Q: What are the two sequences?

A: The target is a DUF2383 domain-containing protein from Gallaecimonas, or possibly one domain of it: MRFKTVRDLIDHLAEAHLALSKLYQRLANHIDAERTRMMLHYLVDHEKGLSGQYSDYLKAHHSALDAWFDKAQDSDFIKKLTYVDLPGGASQQDVLALALKLDNQLLEEIEALVPLCPGQESRQVLEGTLKLAREAQHQFVHQTMRMQDL

The starting design is an 84-residue minibinder: MTRLEIKKMLKKMSLKELKEFVEKNWSKMDEPVGDHLIYLLDKLLKAEEEASSSSSSSSKLVFIEALRDVVIDMLADELVKIQQ

Q: Where does the binder sit?

A: On a helical face of the target. Binder helix 4 runs past target L96, A97, L100, V141 and M145, with its D73 paired to target R134. Helix 3 meets target H142, M145 and D149, while helix 1 brings binder R3 and K7 near R134. Every structure and binding outcome here is computed rather than measured.

Q: Does the F63M/D73L variant seem a gain or a loss for predicted binding?

A: Seemingly a loss. In the starting design, binder F63 rests against target L96 and A97, and binder D73 has a salt bridge to R134 and a hydrogen bond to H138. The variant cannot be placed reliably on the target, so its contacts are unknown and neither mutation can be singled out. The starting design remains the incumbent, the best so far.

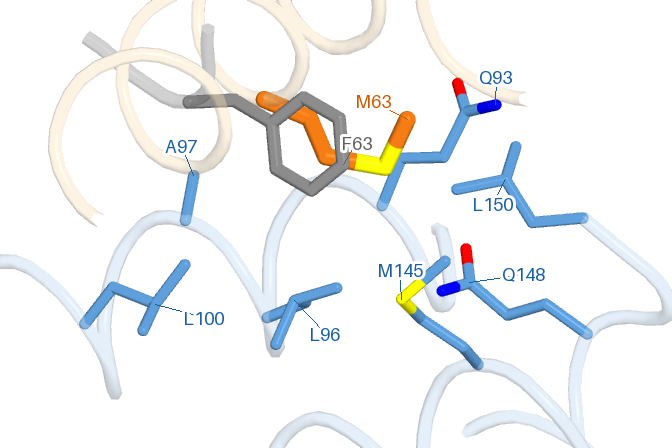
F63M near target L96, A97 and L100, with the old side chain gray, the new one orange and target residues blue. In every panel, a dashed line is a polar contact in that particular model; the description keeps to bonds found in a majority of the models.

Q: Does D73R bring about stronger binding than the incumbent's?

A: Yes, far stronger binding is predicted. This helix 4 position gives up target R134 and H138 for a salt bridge to E111, a hydrogen bond to N104 and contact with L107. Binder S59 and the backbone of A66 also gain hydrogen bonds. Arginine's length and positive charge probably let it reach a patch that aspartate cannot use. D73R is carried forward.

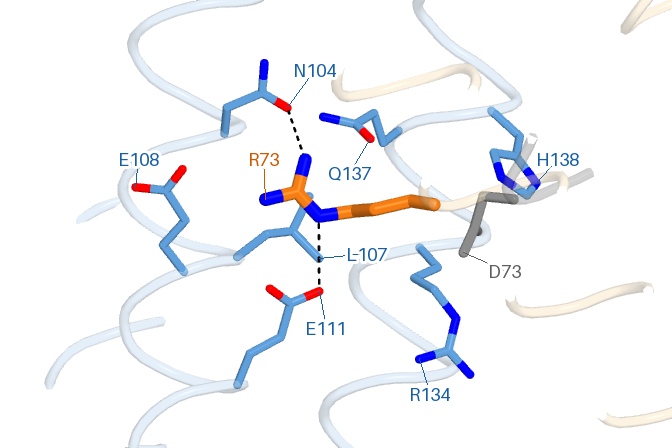
D73R among target N104, L107, E111, R134 and H138.

Q: Does F63Y/A66Q strengthen the binder's hold?

A: Yes, the modelled hold is stronger. On helix 4, Y63 keeps target Q93, L96 and M145 but loses A97 and L100. Q66 retains alanine's L100 contact and backbone bond to N104, then reaches K101 and hydrogen-bonds N104 through its side chain. That amide is a plausible contributor, though the two mutations are not separated. Both are kept.

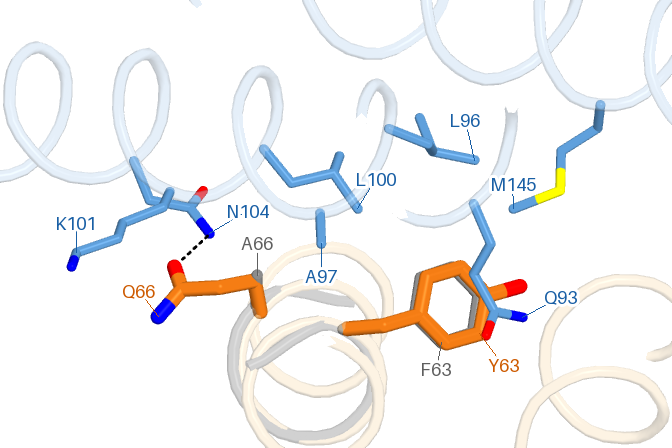
F63Y and A66Q beside target L96, L100, K101 and N104.

Q: Would R3F/P32E/H36F count as affinity-maturing?

A: Yes, predicted affinity improves. On helix 1, R3 puts a positive charge near target R134, whereas F3 lies against both R134 and E111. On helix 3, H36 touches H142, and F36 extends that contact to H138 and V141. Position 32 has no lasting contact either way. Less repulsion and more aromatic packing may both help, and all three mutations join the incumbent.

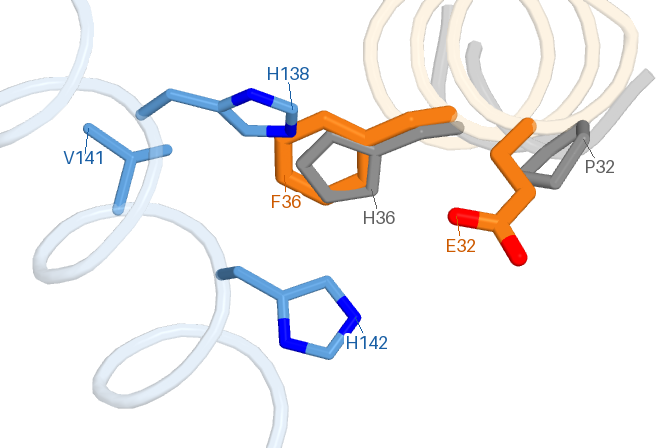
H36F and P32E, shown with target H138, V141 and H142.

Q: Is F3R/Y39K a gain or a loss?

A: Seemingly a large loss in predicted binding. R3 loses target E111 and again sets like charge beside R134. On helix 3, Y39 leans on M145 and hydrogen-bonds D149, but K39 holds onto neither, despite a charge that might suit D149. Either mutation could be costly, and both are dropped.

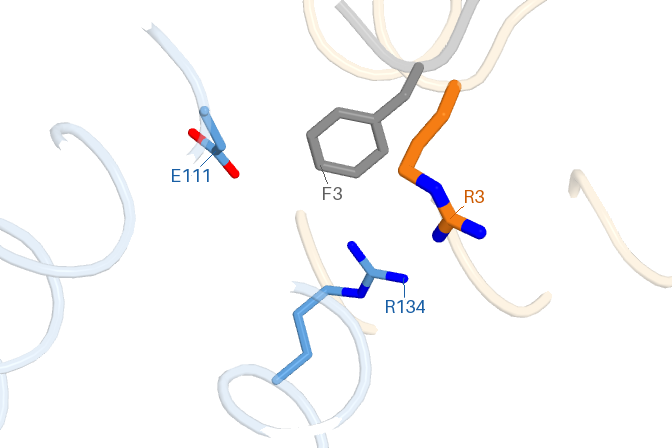
F3R next to target E111 and R134.

Q: Does K43L/L67F bind more strongly than the incumbent?

A: No, computed binding weakens sharply. On helix 3, L43 forfeits lysine's salt bridge to target D149 and only grazes M145. On helix 4, F67 adds L96 and V141 to leucine's contacts with L100 and M145, while binder F3, S59 and V70 lose contacts. The missing charge pair or crowding by the ring could be responsible. Neither mutation is kept.

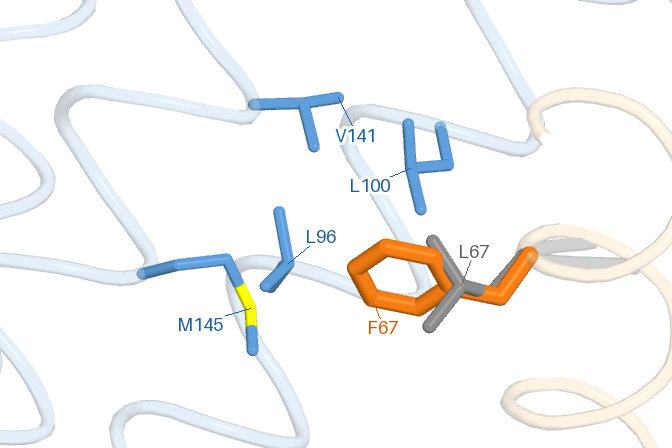
L67F among target L96, L100, V141 and M145.

Q: Does F3E tighten the hold on the target?

A: No, the predicted hold is far weaker. E3 forms a salt bridge with target R134, but the ring's packing against R134 and E111 disappears. Binder K7 also loses its salt bridge to E111 and ends up near the like-charged R134. Covering this spot apparently matters more than matching its charge, so F3 stays.

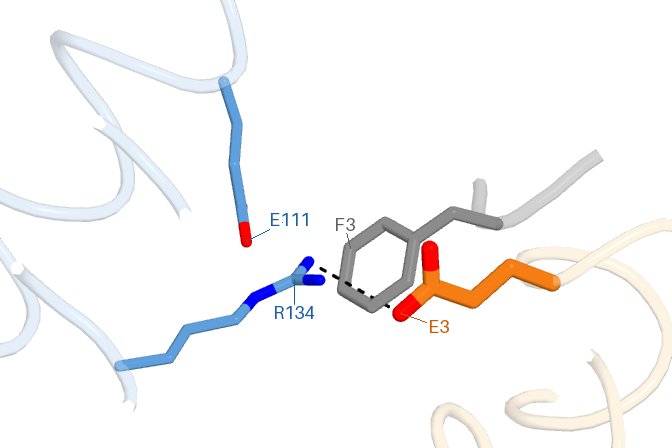
F3E with target E111 and R134.

Q: Would M74H be an affinity-maturing mutation?

A: Yes, modelled affinity rises. Methionine at this helix 4 position touches only target H138, while histidine also lies against R134 and hydrogen-bonds Q137. Binder L4, E32 and Y63 gain contacts, though F36 leaves H142. A compact ring that can hydrogen-bond seems to suit this polar patch. M74H enters the incumbent.

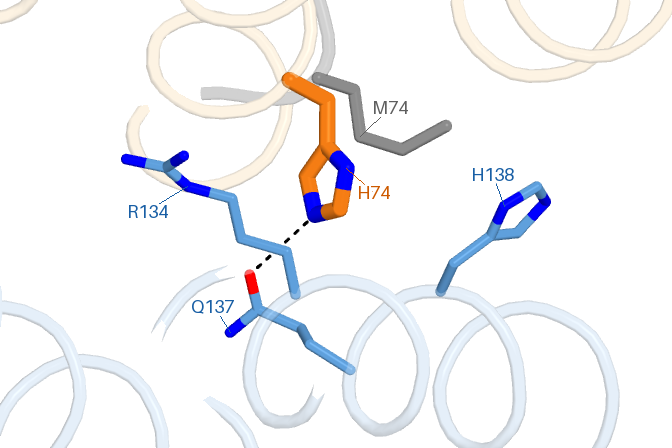
M74H beside target R134, Q137 and H138.

Q: How about F36E/R73D/H74M, gain or loss?

A: The prediction is a large loss. E36 trades the ring's contacts with target H138 and V141 for a hydrogen bond to H142 and a salt bridge to R146. D73 returns to R134 and H138, abandoning N104, L107, E111 and Q137, and M74 keeps only H138. The binder shifts, and helix 1 loses contacts with E111 and P115. Undoing two individually favorable mutations probably explains much of this, leaving F36E's share unknown. The incumbent stands.

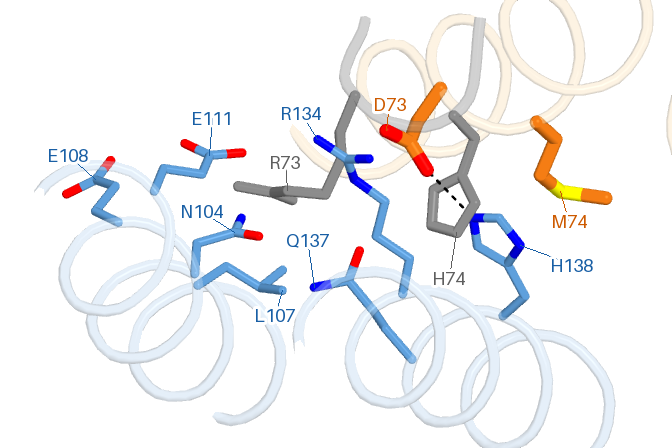
R73D and H74M with target N104, E111, R134, Q137 and H138.

Q: Does E32D/S55G/S59K outdo the incumbent in binding?

A: No, predicted binding about matches it. The shorter D32 only brushes target H138, and loop position 55 stays clear of the target. On helix 4, K59 replaces serine's hydrogen bond to D94 with a salt bridge. These may be peripheral contacts, or small effects may cancel. None is adopted.

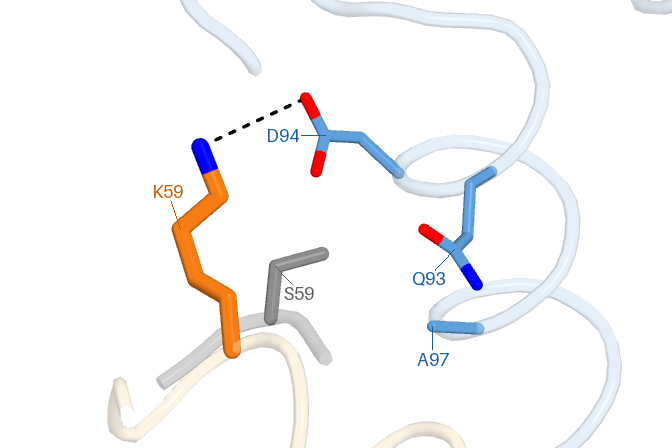
S59K near target Q93, D94 and A97.

Q: Does L4I/E32S/K60Q firm up the hold?

A: No, computed binding stays roughly where it was. I4 loses leucine's contact with target P115, S32 retains little of H138, and position 60 skims Q93 as either lysine or glutamine. The P115 and H138 contacts of these residues seem to carry little weight. The incumbent is unchanged.

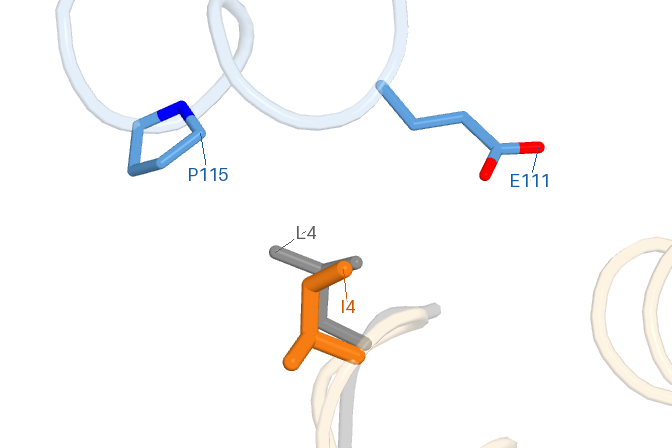
L4I with target E111 and P115.

Q: Would H74Y mature affinity?

A: No, it erodes predicted affinity. Tyrosine keeps target H138 but loses R134 and the hydrogen bond to Q137, and binder L4, E32 and D69 lose contacts too. Methionine likewise reaches only H138, which suggests that histidine's size and nitrogen placement matter more than simply having a ring. H74 stays.

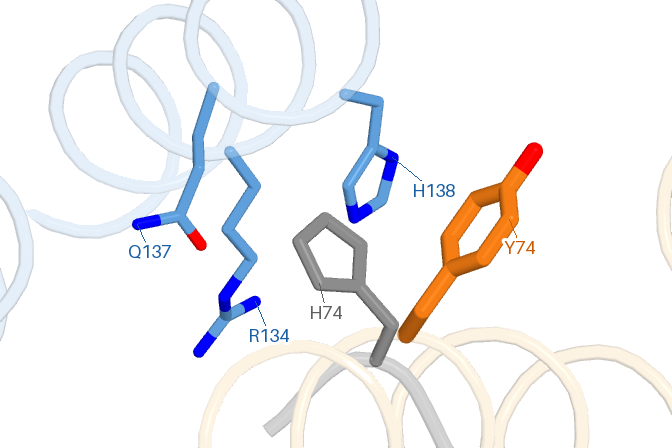
H74Y beside target R134, Q137 and H138.

Q: Is S59G a gain or a loss?

A: Seemingly neither; the prediction is a wash. Glycine gives up the hydrogen bond to target D94 and makes only faint contact with A97, while binder Y63 loses L100. Since variants with serine, lysine and glycine fare alike, the bond to D94 looks dispensable. The incumbent keeps S59.

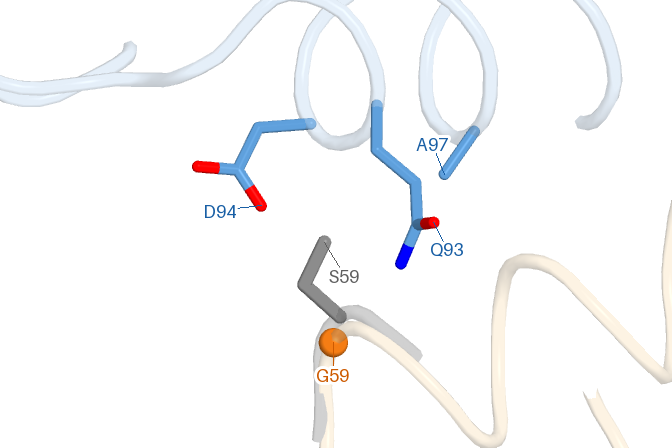
S59G near target Q93, D94 and A97.

Q: Does F3R/Y63F/Q66A give stronger binding than the incumbent?

A: No, modelled binding weakens. R3 finds a salt bridge to target E127, but leaves E111 and faces the positive R134. F63 keeps tyrosine's contacts and adds A97. A66 loses K101 and the side-chain bond to N104, and binder D69 also lets go of N104. Positions 3 and 66 are the likelier causes, though neither is isolated. The variant is set aside.

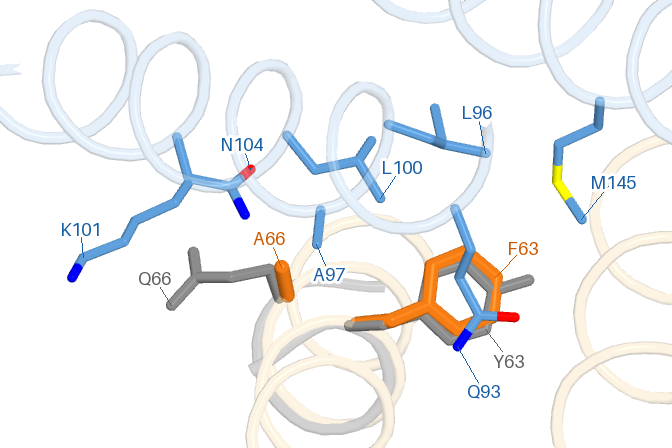
Y63F and Q66A with target L96, A97, L100, K101 and N104.

Q: Does D69E strengthen the hold?

A: No, the predicted hold is about the same. On helix 4, D69 touches and hydrogen-bonds target N104 while sitting near the like-charged E108. The longer E69 keeps the touch, loses the bond and approaches E111 as well. New contacts from binder F36 and R73 might compensate. D69 is retained.

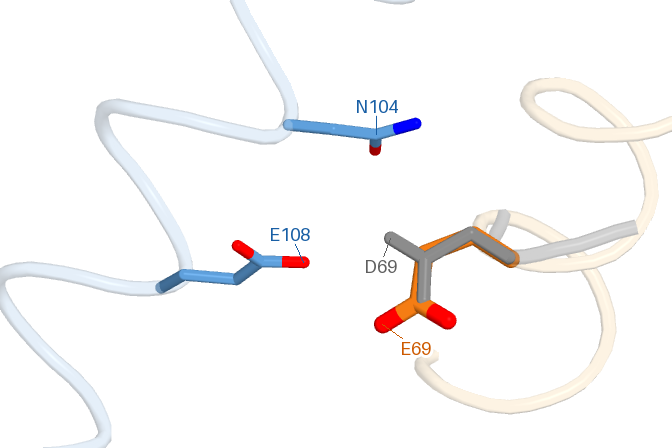
D69E beside target N104 and E108.

Q: Would D69H count as affinity-maturing?

A: No, predicted affinity stays flat. Histidine removes the negative charge near target E108, but loses the hydrogen bond and scarcely meets N104. The effects may cancel, or, given the similar result with glutamate, this position may matter little. The incumbent holds.

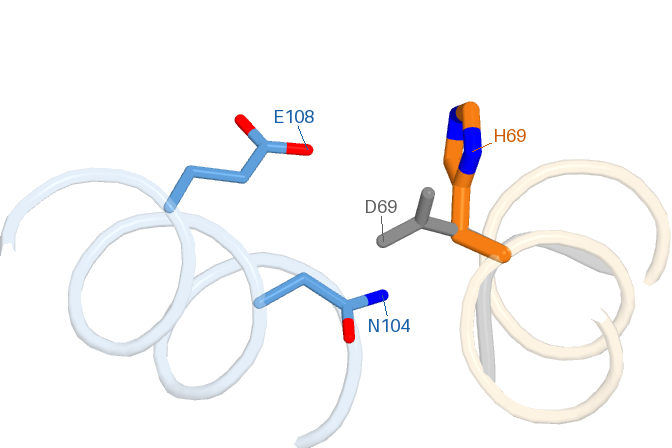
D69H beside target N104 and E108.

Q: Is Q66N a gain or a loss?

A: Seemingly neither, by the prediction. The shorter amide still reaches target L100 and K101 and bonds to N104 through both backbone and side chain. Binder D69 loses N104, while Y63 gains A97. Either amide appears to serve, and Q66 remains.

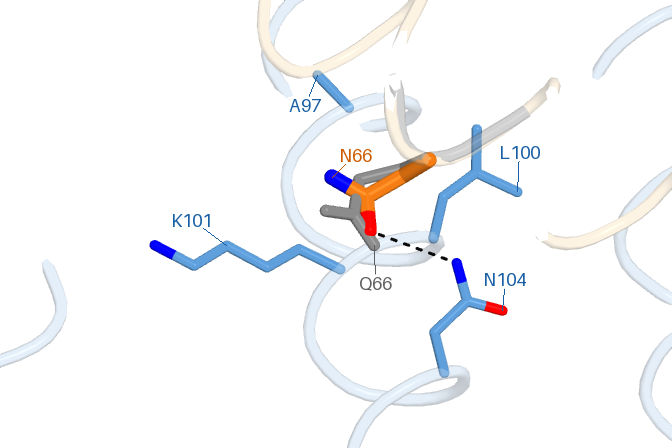
Q66N among target L100, K101 and N104.

Q: Which design is best overall?

A: The incumbent carrying R3F/P32E/H36F/F63Y/A66Q/D73R/M74H. It is predicted to bind far better than the starting design, with a confidently modelled interface: MTFLEIKKMLKKMSLKELKEFVEKNWSKMDEEVGDFLIYLLDKLLKAEEEASSSSSSSSKLVYIEQLRDVVIRHLADELVKIQQ

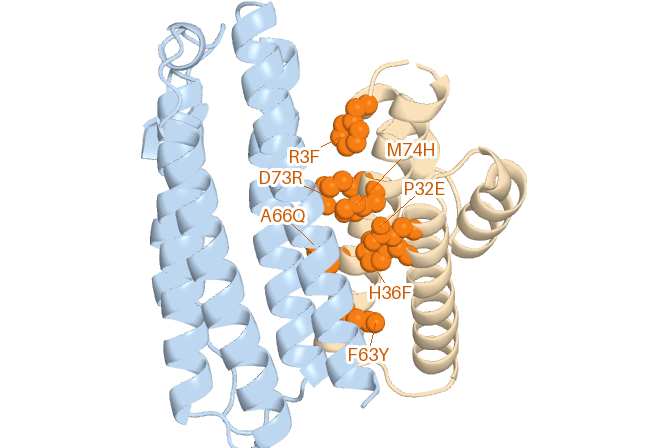
The final complex, with the target pale blue, the binder pale orange and side chains that differ from the start as orange spheres.

Q: What does this target want from a binder?

A: The predictions favor arginine at binder position 73, reaching target N104, L107, E111 and Q137; histidine at 74, meeting R134, Q137 and H138; and phenylalanine at 3, covering E111 and R134. Each has support from a single mutation.

With evidence mainly from combined mutations, they favor an amide at binder 66 for target N104, aromatic rings at 36 and 63, leucine at 67 against target L100 and M145, and Y39 and K43 facing target D149. Binder positions 4, 32, 55, 59, 60 and 69 appear tolerant of the substitutions tried.

They disfavor glutamate, and probably arginine, at binder 3, aspartate at 73, and methionine or tyrosine at 74. A new salt bridge is no guarantee of better predicted binding here, especially when it costs an aromatic ring its packing.